The target is the bacterial transcription elongation factor GreAB.

Target sequence: MSTMTSNRTIYITKADMTRLRSLIESMKSSREDLKTLRAELDQAQVVTAEELPEDVISMNSKASLRDLETDELMVYTLVFPAKANIDEGMISVLAPIGTAMLGRKVGDEFAWQIPAGTVRLKVENVLYQPEAAGHFNL

Starting nanobody, numbered sequentially along the chain: EVQLQESGGGLVQAGGSLRLSCAASGSIFPFDPMGWYRQAPGKQREVVAVIITPRRIYYVDSVKGRFTISRDNAKNTVYLQMNSLKPEDTAVYYCNVEILFTDEPDEWGKGTLVTVSS

In silico complex, binder last:
Amino acid sequence: MSTMTSNRTIYITKADMTRLRSLIESMKSSREDLKTLRAELDQAQVVTAEELPEDVISMNSKASLRDLETDELMVYTLVFPAKANIDEGMISVLAPIGTAMLGRKVGDEFAWQIPAGTVRLKVENVLYQPEAAGHFNL
Amino acid sequence: EVQLQESGGGLVQAGGSLRLSCAASGSIFPFDPMGWYRQAPGKQREVVAVIITPRRIYYVDSVKGRFTISRDNAKNTVYLQMNSLKPEDTAVYYCNVEILFTDEPDEWGKGTLVTVSS
Repeated sequence: MSTMTSNRTIYITKADMTRLRSLIESMKSSREDLKTLRAELDQAQVVTAEELPEDVISMNSKASLRDLETDELMVYTLVFPAKANIDEGMISVLAPIGTAMLGRKVGDEFAWQIPAGTVRLKVENVLYQPEAAGHFNL
Repeated sequence: EVQLQESGGGLVQAGGSLRLSCAASGSIFPFDPMGWYRQAPGKQREVVAVIITPRRIYYVDSVKGRFTISRDNAKNTVYLQMNSLKPEDTAVYYCNVEILFTDEPDEWGKGTLVTVSS
């Protein structure tokens, strides 16, 4: 499994934190890959939807990521697992990339290790954020 | 669930060519890294080639210029064209995918034997 790294505290709304904690608790506690997500949630700054900066990736946000070596652009929507859909570009928060996206803001970078070296991505834009759009029933 | 099926291994004389294929089933995103590894008898498994996109490809030095990795996302298939084969290329070749965009575990194929005779 690739290792994800970040040097920033993430922001999460109270509503998203509640749902994410419920999701993790509903899963078997022996899953090692959940340790990273739990640790990030434990360190997150919890805010209200009104306090959430518009450039932060919240649940159901659509964001663009830039590969810093190749300059290729990826556009994905961060979703809960039941809504994941490869054809629609909907990435589960439980996927390694989804966990790395959660709570990051425009300008944040993150990386993972593969045999070919380090892949570095940068959050370039948040194209849709439910909180900024007033969409609270997602 | 992701599953990998390799094909194309076999016996070939030195200087010859083989083309390995690895078909994946299940949810694989275009940016999930796919690659080929090999293990010779008595040795550790080593990376041969990894592809993420046509612009991000890695080869171990010993195969550069002889092997070509490519990917067909419409077929969820990765290929390894092996030219100018040498006896030291003899190994079991394994396909691998690193699953970064779903919550599935990384997957390995069962391997396909390539034997290069002198």

All structures here are computed, as is every verdict on whether binding strengthens, weakens or holds; nothing is measured.

## Position 102

T102→I, in CDR3 of the nanobody, comes out behind the starting design in the prediction. The threonine only grazes target A95 and P96, and the isoleucine variant cannot be placed reliably on the target. Such light contacts do not explain the loss. The starting design remains the incumbent.

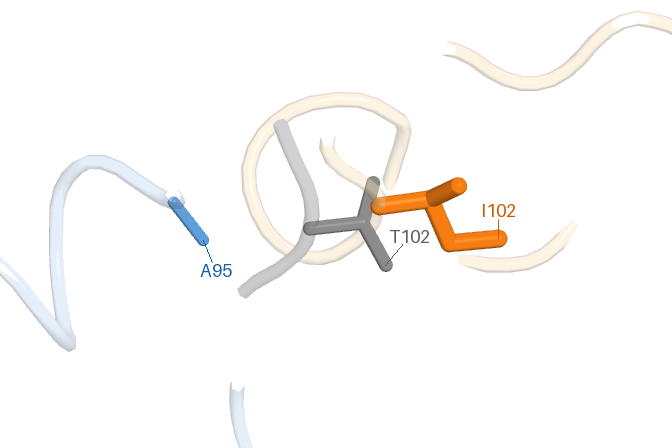
T102→I beside target A95, with the old side chain in gray, the new one in orange and the target in blue. Dashes in these pictures mark polar contacts in a single prediction; the text counts only contacts that most of the models share.

## Positions 29, 99 and 104

F29→S in CDR1, with I99→R and E104→L in CDR3, is predicted to be advantageous, and this variant becomes the incumbent. F29 lies against target Y76, I86 and I91, whereas the small serine keeps only I86. Position 99 skims target P96 before and after, and 104 has no lasting partner in either form. Binder D103 gains a salt bridge to target R31, though it also approaches the like-charged D33. CDR3 may be settling differently, but no single replacement can take the credit.

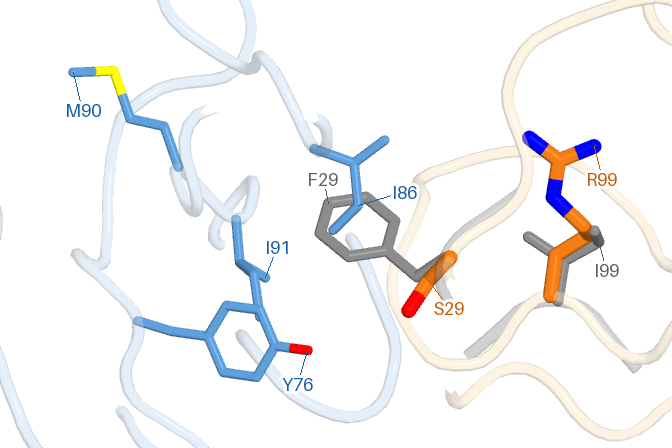
F29→S and I99→R, with target Y76, I86, M90 and I91.

## Position 31

The CDR1 replacement F31→I is predicted to be damaging and is dropped. The phenyl ring rests on target M74, while isoleucine merely brushes M74 and Y76. Binder T53 also loses its hydrogen bond and packing with target E72. A flat ring is a good partner for methionine, and the shorter, branched side chain probably covers this surface less well.

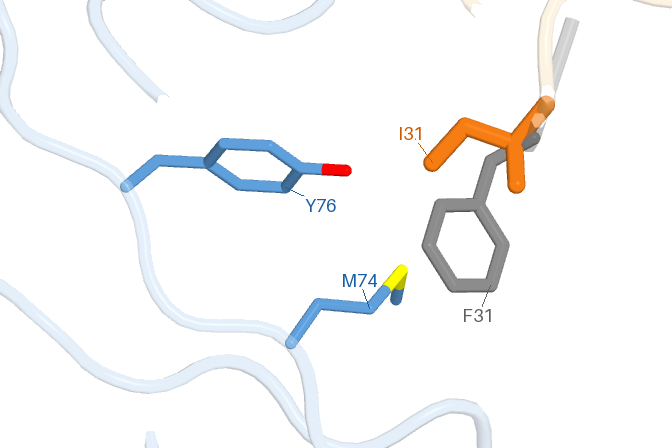
F31→I, with target M74 and Y76.

## Positions 27, 58 and 101

Combining S27→A in CDR1, Y58→L in CDR2 and F101→R in CDR3 puts the variant far behind in the prediction. In the incumbent, which stays, S27 is at the fringe of target I86 and D87, Y58 lies on target A116, and F101 sits among target M74, Y76, I91 and I97. The variant yields no trustworthy pose. Bringing a charge into that hydrophobic patch is a plausible cause, though it is not tested alone.

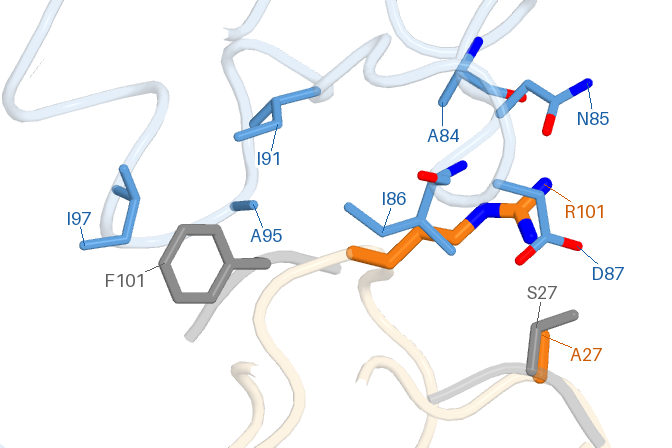
F101→R and S27→A laid onto the earlier design's pose, with target residues including I86, D87, I91 and I97.

## Methionine at 101

On its own, F101→M comes out behind in the prediction, so phenylalanine stays. Methionine keeps target Y76, I91 and I97 but trades M74 for I86. Binder E98 gains hydrogen bonds to target S2, while binder P33 and L100 lose packing against target I114 and I97, respectively, and binder D103 loses its salt bridge. Hydrophobicity alone seems insufficient here; a broad, rigid ring may seat the loop better.

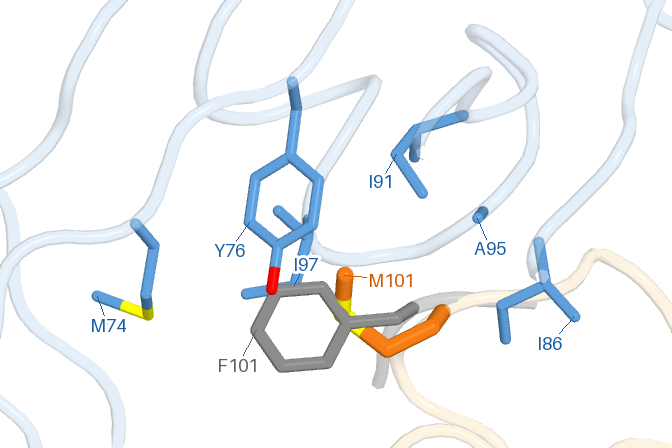
F101→M, with target M74, Y76, I86, I91, A95 and I97.

## Lysine at 98

E98→K, a charge reversal in CDR3, is predicted to be tolerated, finishing about level with the incumbent, and is not adopted. Glutamate leans on target I114, whereas lysine makes only glancing contact with I114 and M1. Binder V47 picks up target P115 as binder P33 leaves I114. In this setting the sign of the charge appears to matter little.

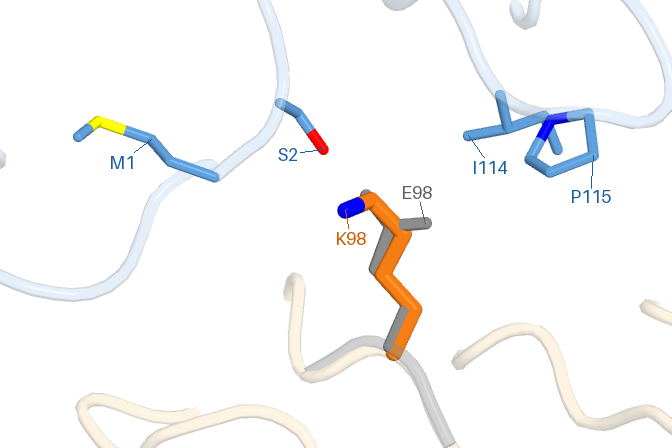
E98→K, with target M1, S2, I114 and P115.

## Positions 55, 98 and 103

R55→H in CDR2, together with E98→N and D103→L in CDR3, is predicted to be severely damaging, and none is kept. Histidine hydrogen-bonds to target E72 but gives up arginine's hold on the T70 backbone. N98 still meets target I114. L103 stays on target L94, with a backbone hydrogen bond to R31 in place of the salt bridge. Binder T53 also leaves target E72, and binder R56 loses its salt bridge to target D67. These polar losses may add up.

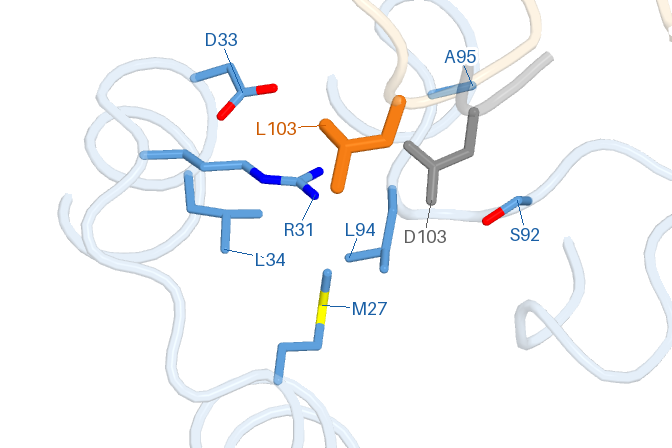
D103→L, with target residues including R31, D33 and L94.

## Position 58

The prediction rates Y58→F in CDR2 as tolerated, with essentially no change, and the incumbent keeps its tyrosine. Either ring lies against target A116, which suggests that the hydroxyl contributes little.

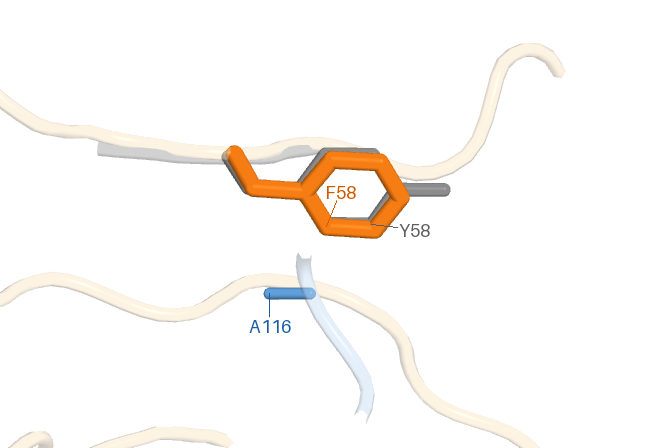
Y58→F, with target A116.

## Tryptophan at 101

F101→W comes out far ahead in the prediction and gives the new incumbent. The indole retains target M74, Y76, I91 and I97 and extends to L65 and L121. It probably fills this hydrophobic pocket more completely than phenylalanine or methionine can.

Elsewhere, binder F31, V47 and I52 gain packing against target E72, P115 and A116, respectively. Binder T53 loses its packing with E72 while keeping the hydrogen bond, and binder R56 gives up its salt bridges to target D67 and E69, apparently an affordable price.

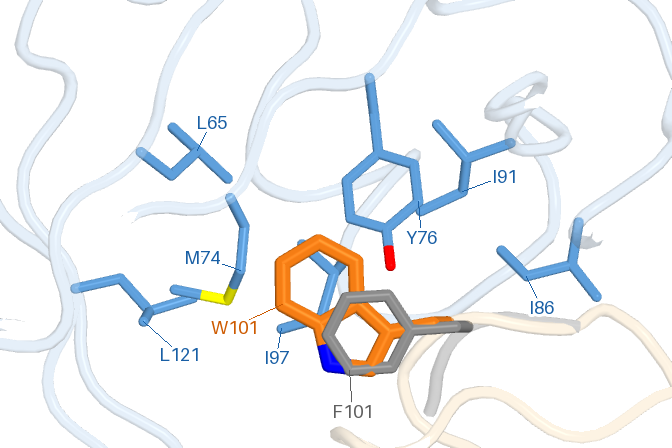
F101→W, with target L65, M74, Y76, I86, I91, I97 and L121.

## Threonine at 98

E98→T is predicted to be damaging, so glutamate stays. In the W101 incumbent, E98 hydrogen-bonds to target S2 as well as resting on I114. The shorter threonine loses S2 and hardly reaches I114. Binder L100 gains target V119, but the backbone of binder R55 releases target E72. Lysine's looser contact with I114 is tolerated in the earlier setting, so the lost hydrogen bonds are the likelier explanation.

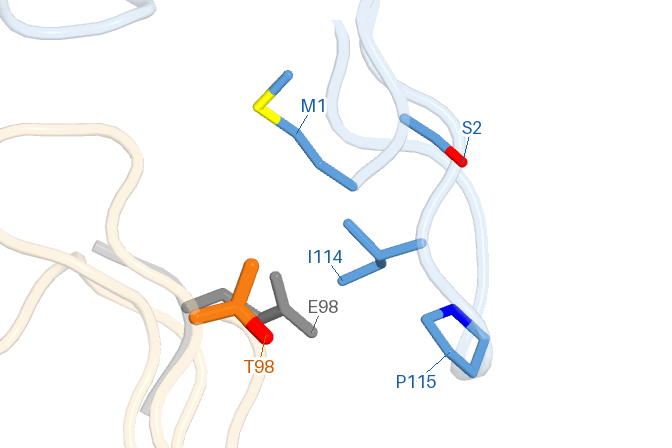
E98→T, with target M1, S2, I114 and P115.

## Positions 29, 52 and 58

With S29→I in CDR1 and I52→Y and Y58→N in CDR2, the variant falls far behind in the prediction and is discarded. Position 29 stays on target I86. Y52 keeps target I114 but exchanges A116 for V119, while N58 keeps A116 and hydrogen-bonds to the target P115 backbone. Binder R56 regains its salt bridge to target E69, yet framework residues Y37 and V47 come off P115, and binder T53 loses its bond to target E72. The bulkier tyrosine may be displacing the target's I114–A116 stretch.

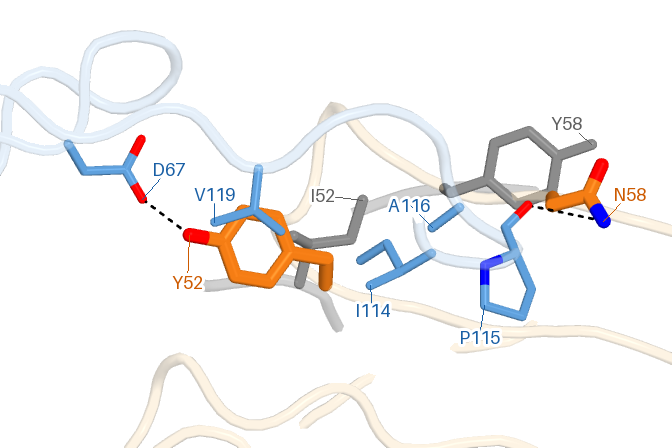
I52→Y and Y58→N, with target D67, I114, P115, A116 and V119.

## Positions 28, 53 and 103

I28→V, T53→I and D103→Y, one in each CDR, are together predicted to be highly damaging, and the incumbent stands. Position 28 loses a marginal contact with target I86. Lacking a hydroxyl, I53 forfeits the hydrogen bond to target E72 and sits against the charged D67. Y103 spreads over target M27, R31, D33, L94 and A95, hydrogen-bonding to R31 and D33 but forming no salt bridge. Binder F31 and R55 also lose contacts around target T70 and E72, and the tyrosine's wider footprint does not appear to compensate.

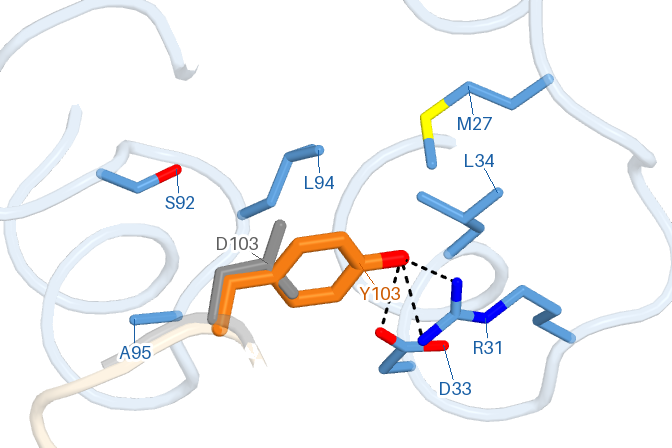
D103→Y, with target residues including M27, R31, D33, L94 and A95.

## Positions 55, 56 and 99

R55→F and R56→P in CDR2, plus R99→F in CDR3, come out far behind in the prediction and are set aside. In the incumbent, R55 and R56 lie along target E69, T70 and E72 and hydrogen-bond to E72 and the T118 backbone, while R99 only skims target P96. The variant's placement is too uncertain to read. Removing positive charge beside an acidic patch could hurt, as could constraining the loop with proline.

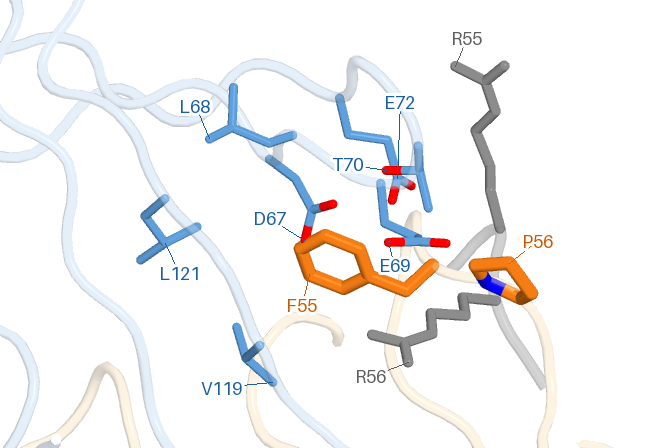
R55→F and R56→P laid onto the earlier design's pose, with target residues including D67, E69, T70 and E72.

## Positions 54, 98 and 103

The variant carrying P54→D in CDR2 with E98→K and D103→E in CDR3 lands far behind in the prediction, leaving the incumbent in place. Proline rests on target E72, but aspartate finds no stable partner, perhaps through charge repulsion. K98 keeps target I114 without the bond to S2. E103 stays on target L94 and swaps the salt bridge for hydrogen bonds to R31 and S92. Binder T53 and R56 recover some contacts while F31, I52 and R55 lose others, so the cause cannot be localized.

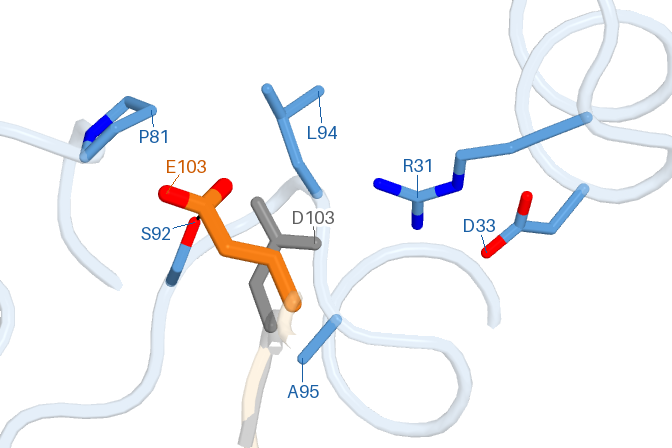
D103→E, with target residues including R31, D33, S92 and L94.

## Positions 31, 56 and 100

F31→H in CDR1, R56→Y in CDR2 and L100→Q in CDR3 are jointly predicted to be very damaging and are not retained. Each new side chain finds a hydrogen bond: H31 to target Y76, Y56 to target D67, and Q100 to target S2. The backbone pairing of position 100 with target I97 survives. However, target E72 loses its packing with position 31 and its hydrogen bonds to binder T53 and R55, and binder I52 leaves target A116. The new polar contacts seem a poor exchange.

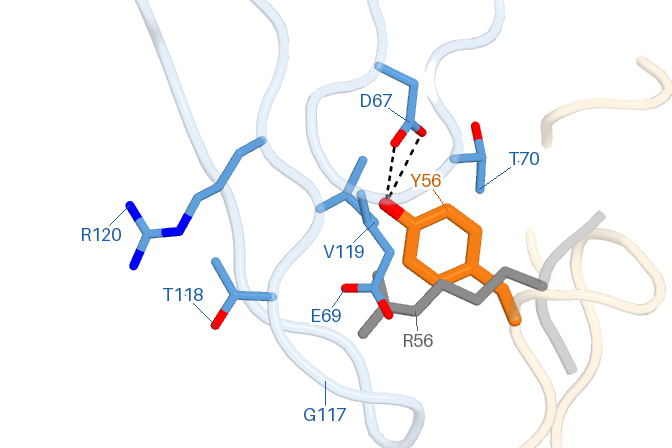
R56→Y, with target residues including D67, E69, T70, T118 and V119.

## What the predictions favor

The best design overall carries F29→S, I99→R, F101→W and E104→L. It comes out far ahead of the start in the prediction, with a confidently modelled interface.

Final nanobody: EVQLQESGGGLVQAGGSLRLSCAASGSISPFDPMGWYRQAPGKQREVVAVIITPRRIYYVDSVKGRFTISRDNAKNTVYLQMNSLKPEDTAVYYCNVERLWTDLPDEWGKGTLVTVSS

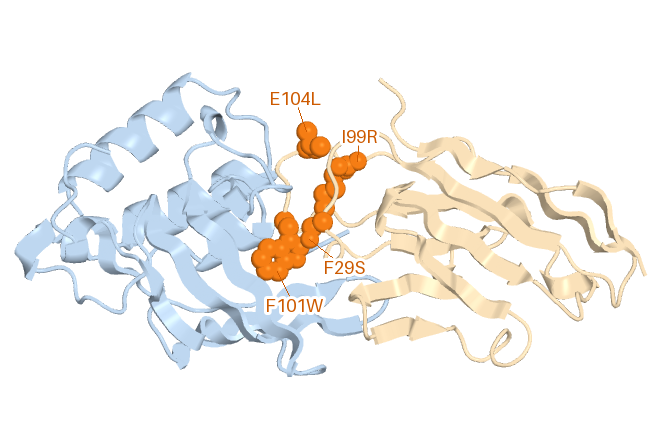
The final complex, with the target in pale blue, the binder in pale orange and the side chains that differ from the start as orange spheres.

Above all, the predictions favor a large aromatic at binder position 101, in the pocket formed by target L65, M74, Y76, I91, I97 and L121. Tryptophan leads phenylalanine, which leads methionine. Next to it, binder L100 pairs its backbone with target I97. At binder position 31, phenylalanine suits target M74 better than isoleucine does.

Other preferences are less certain because they rest largely on combined replacements. Target I114, P115 and A116 appear to want the nonpolar surface of binder P33, Y37, V47, V50 and I52, with either tyrosine or phenylalanine at 58. Around target E72, the predictions favor keeping binder T53 through R56, especially the hydrogen bonds from the T53 hydroxyl and the R55 backbone; the R56 salt bridges look dispensable. At the edges, they favor binder D103 facing target R31 and, once W101 is present, glutamate over threonine at 98.

The changes to avoid are probably a charged or slimmer side chain at 101, extra bulk at 52, and anything that loosens CDR2 from target E72, even when it brings new hydrogen bonds elsewhere.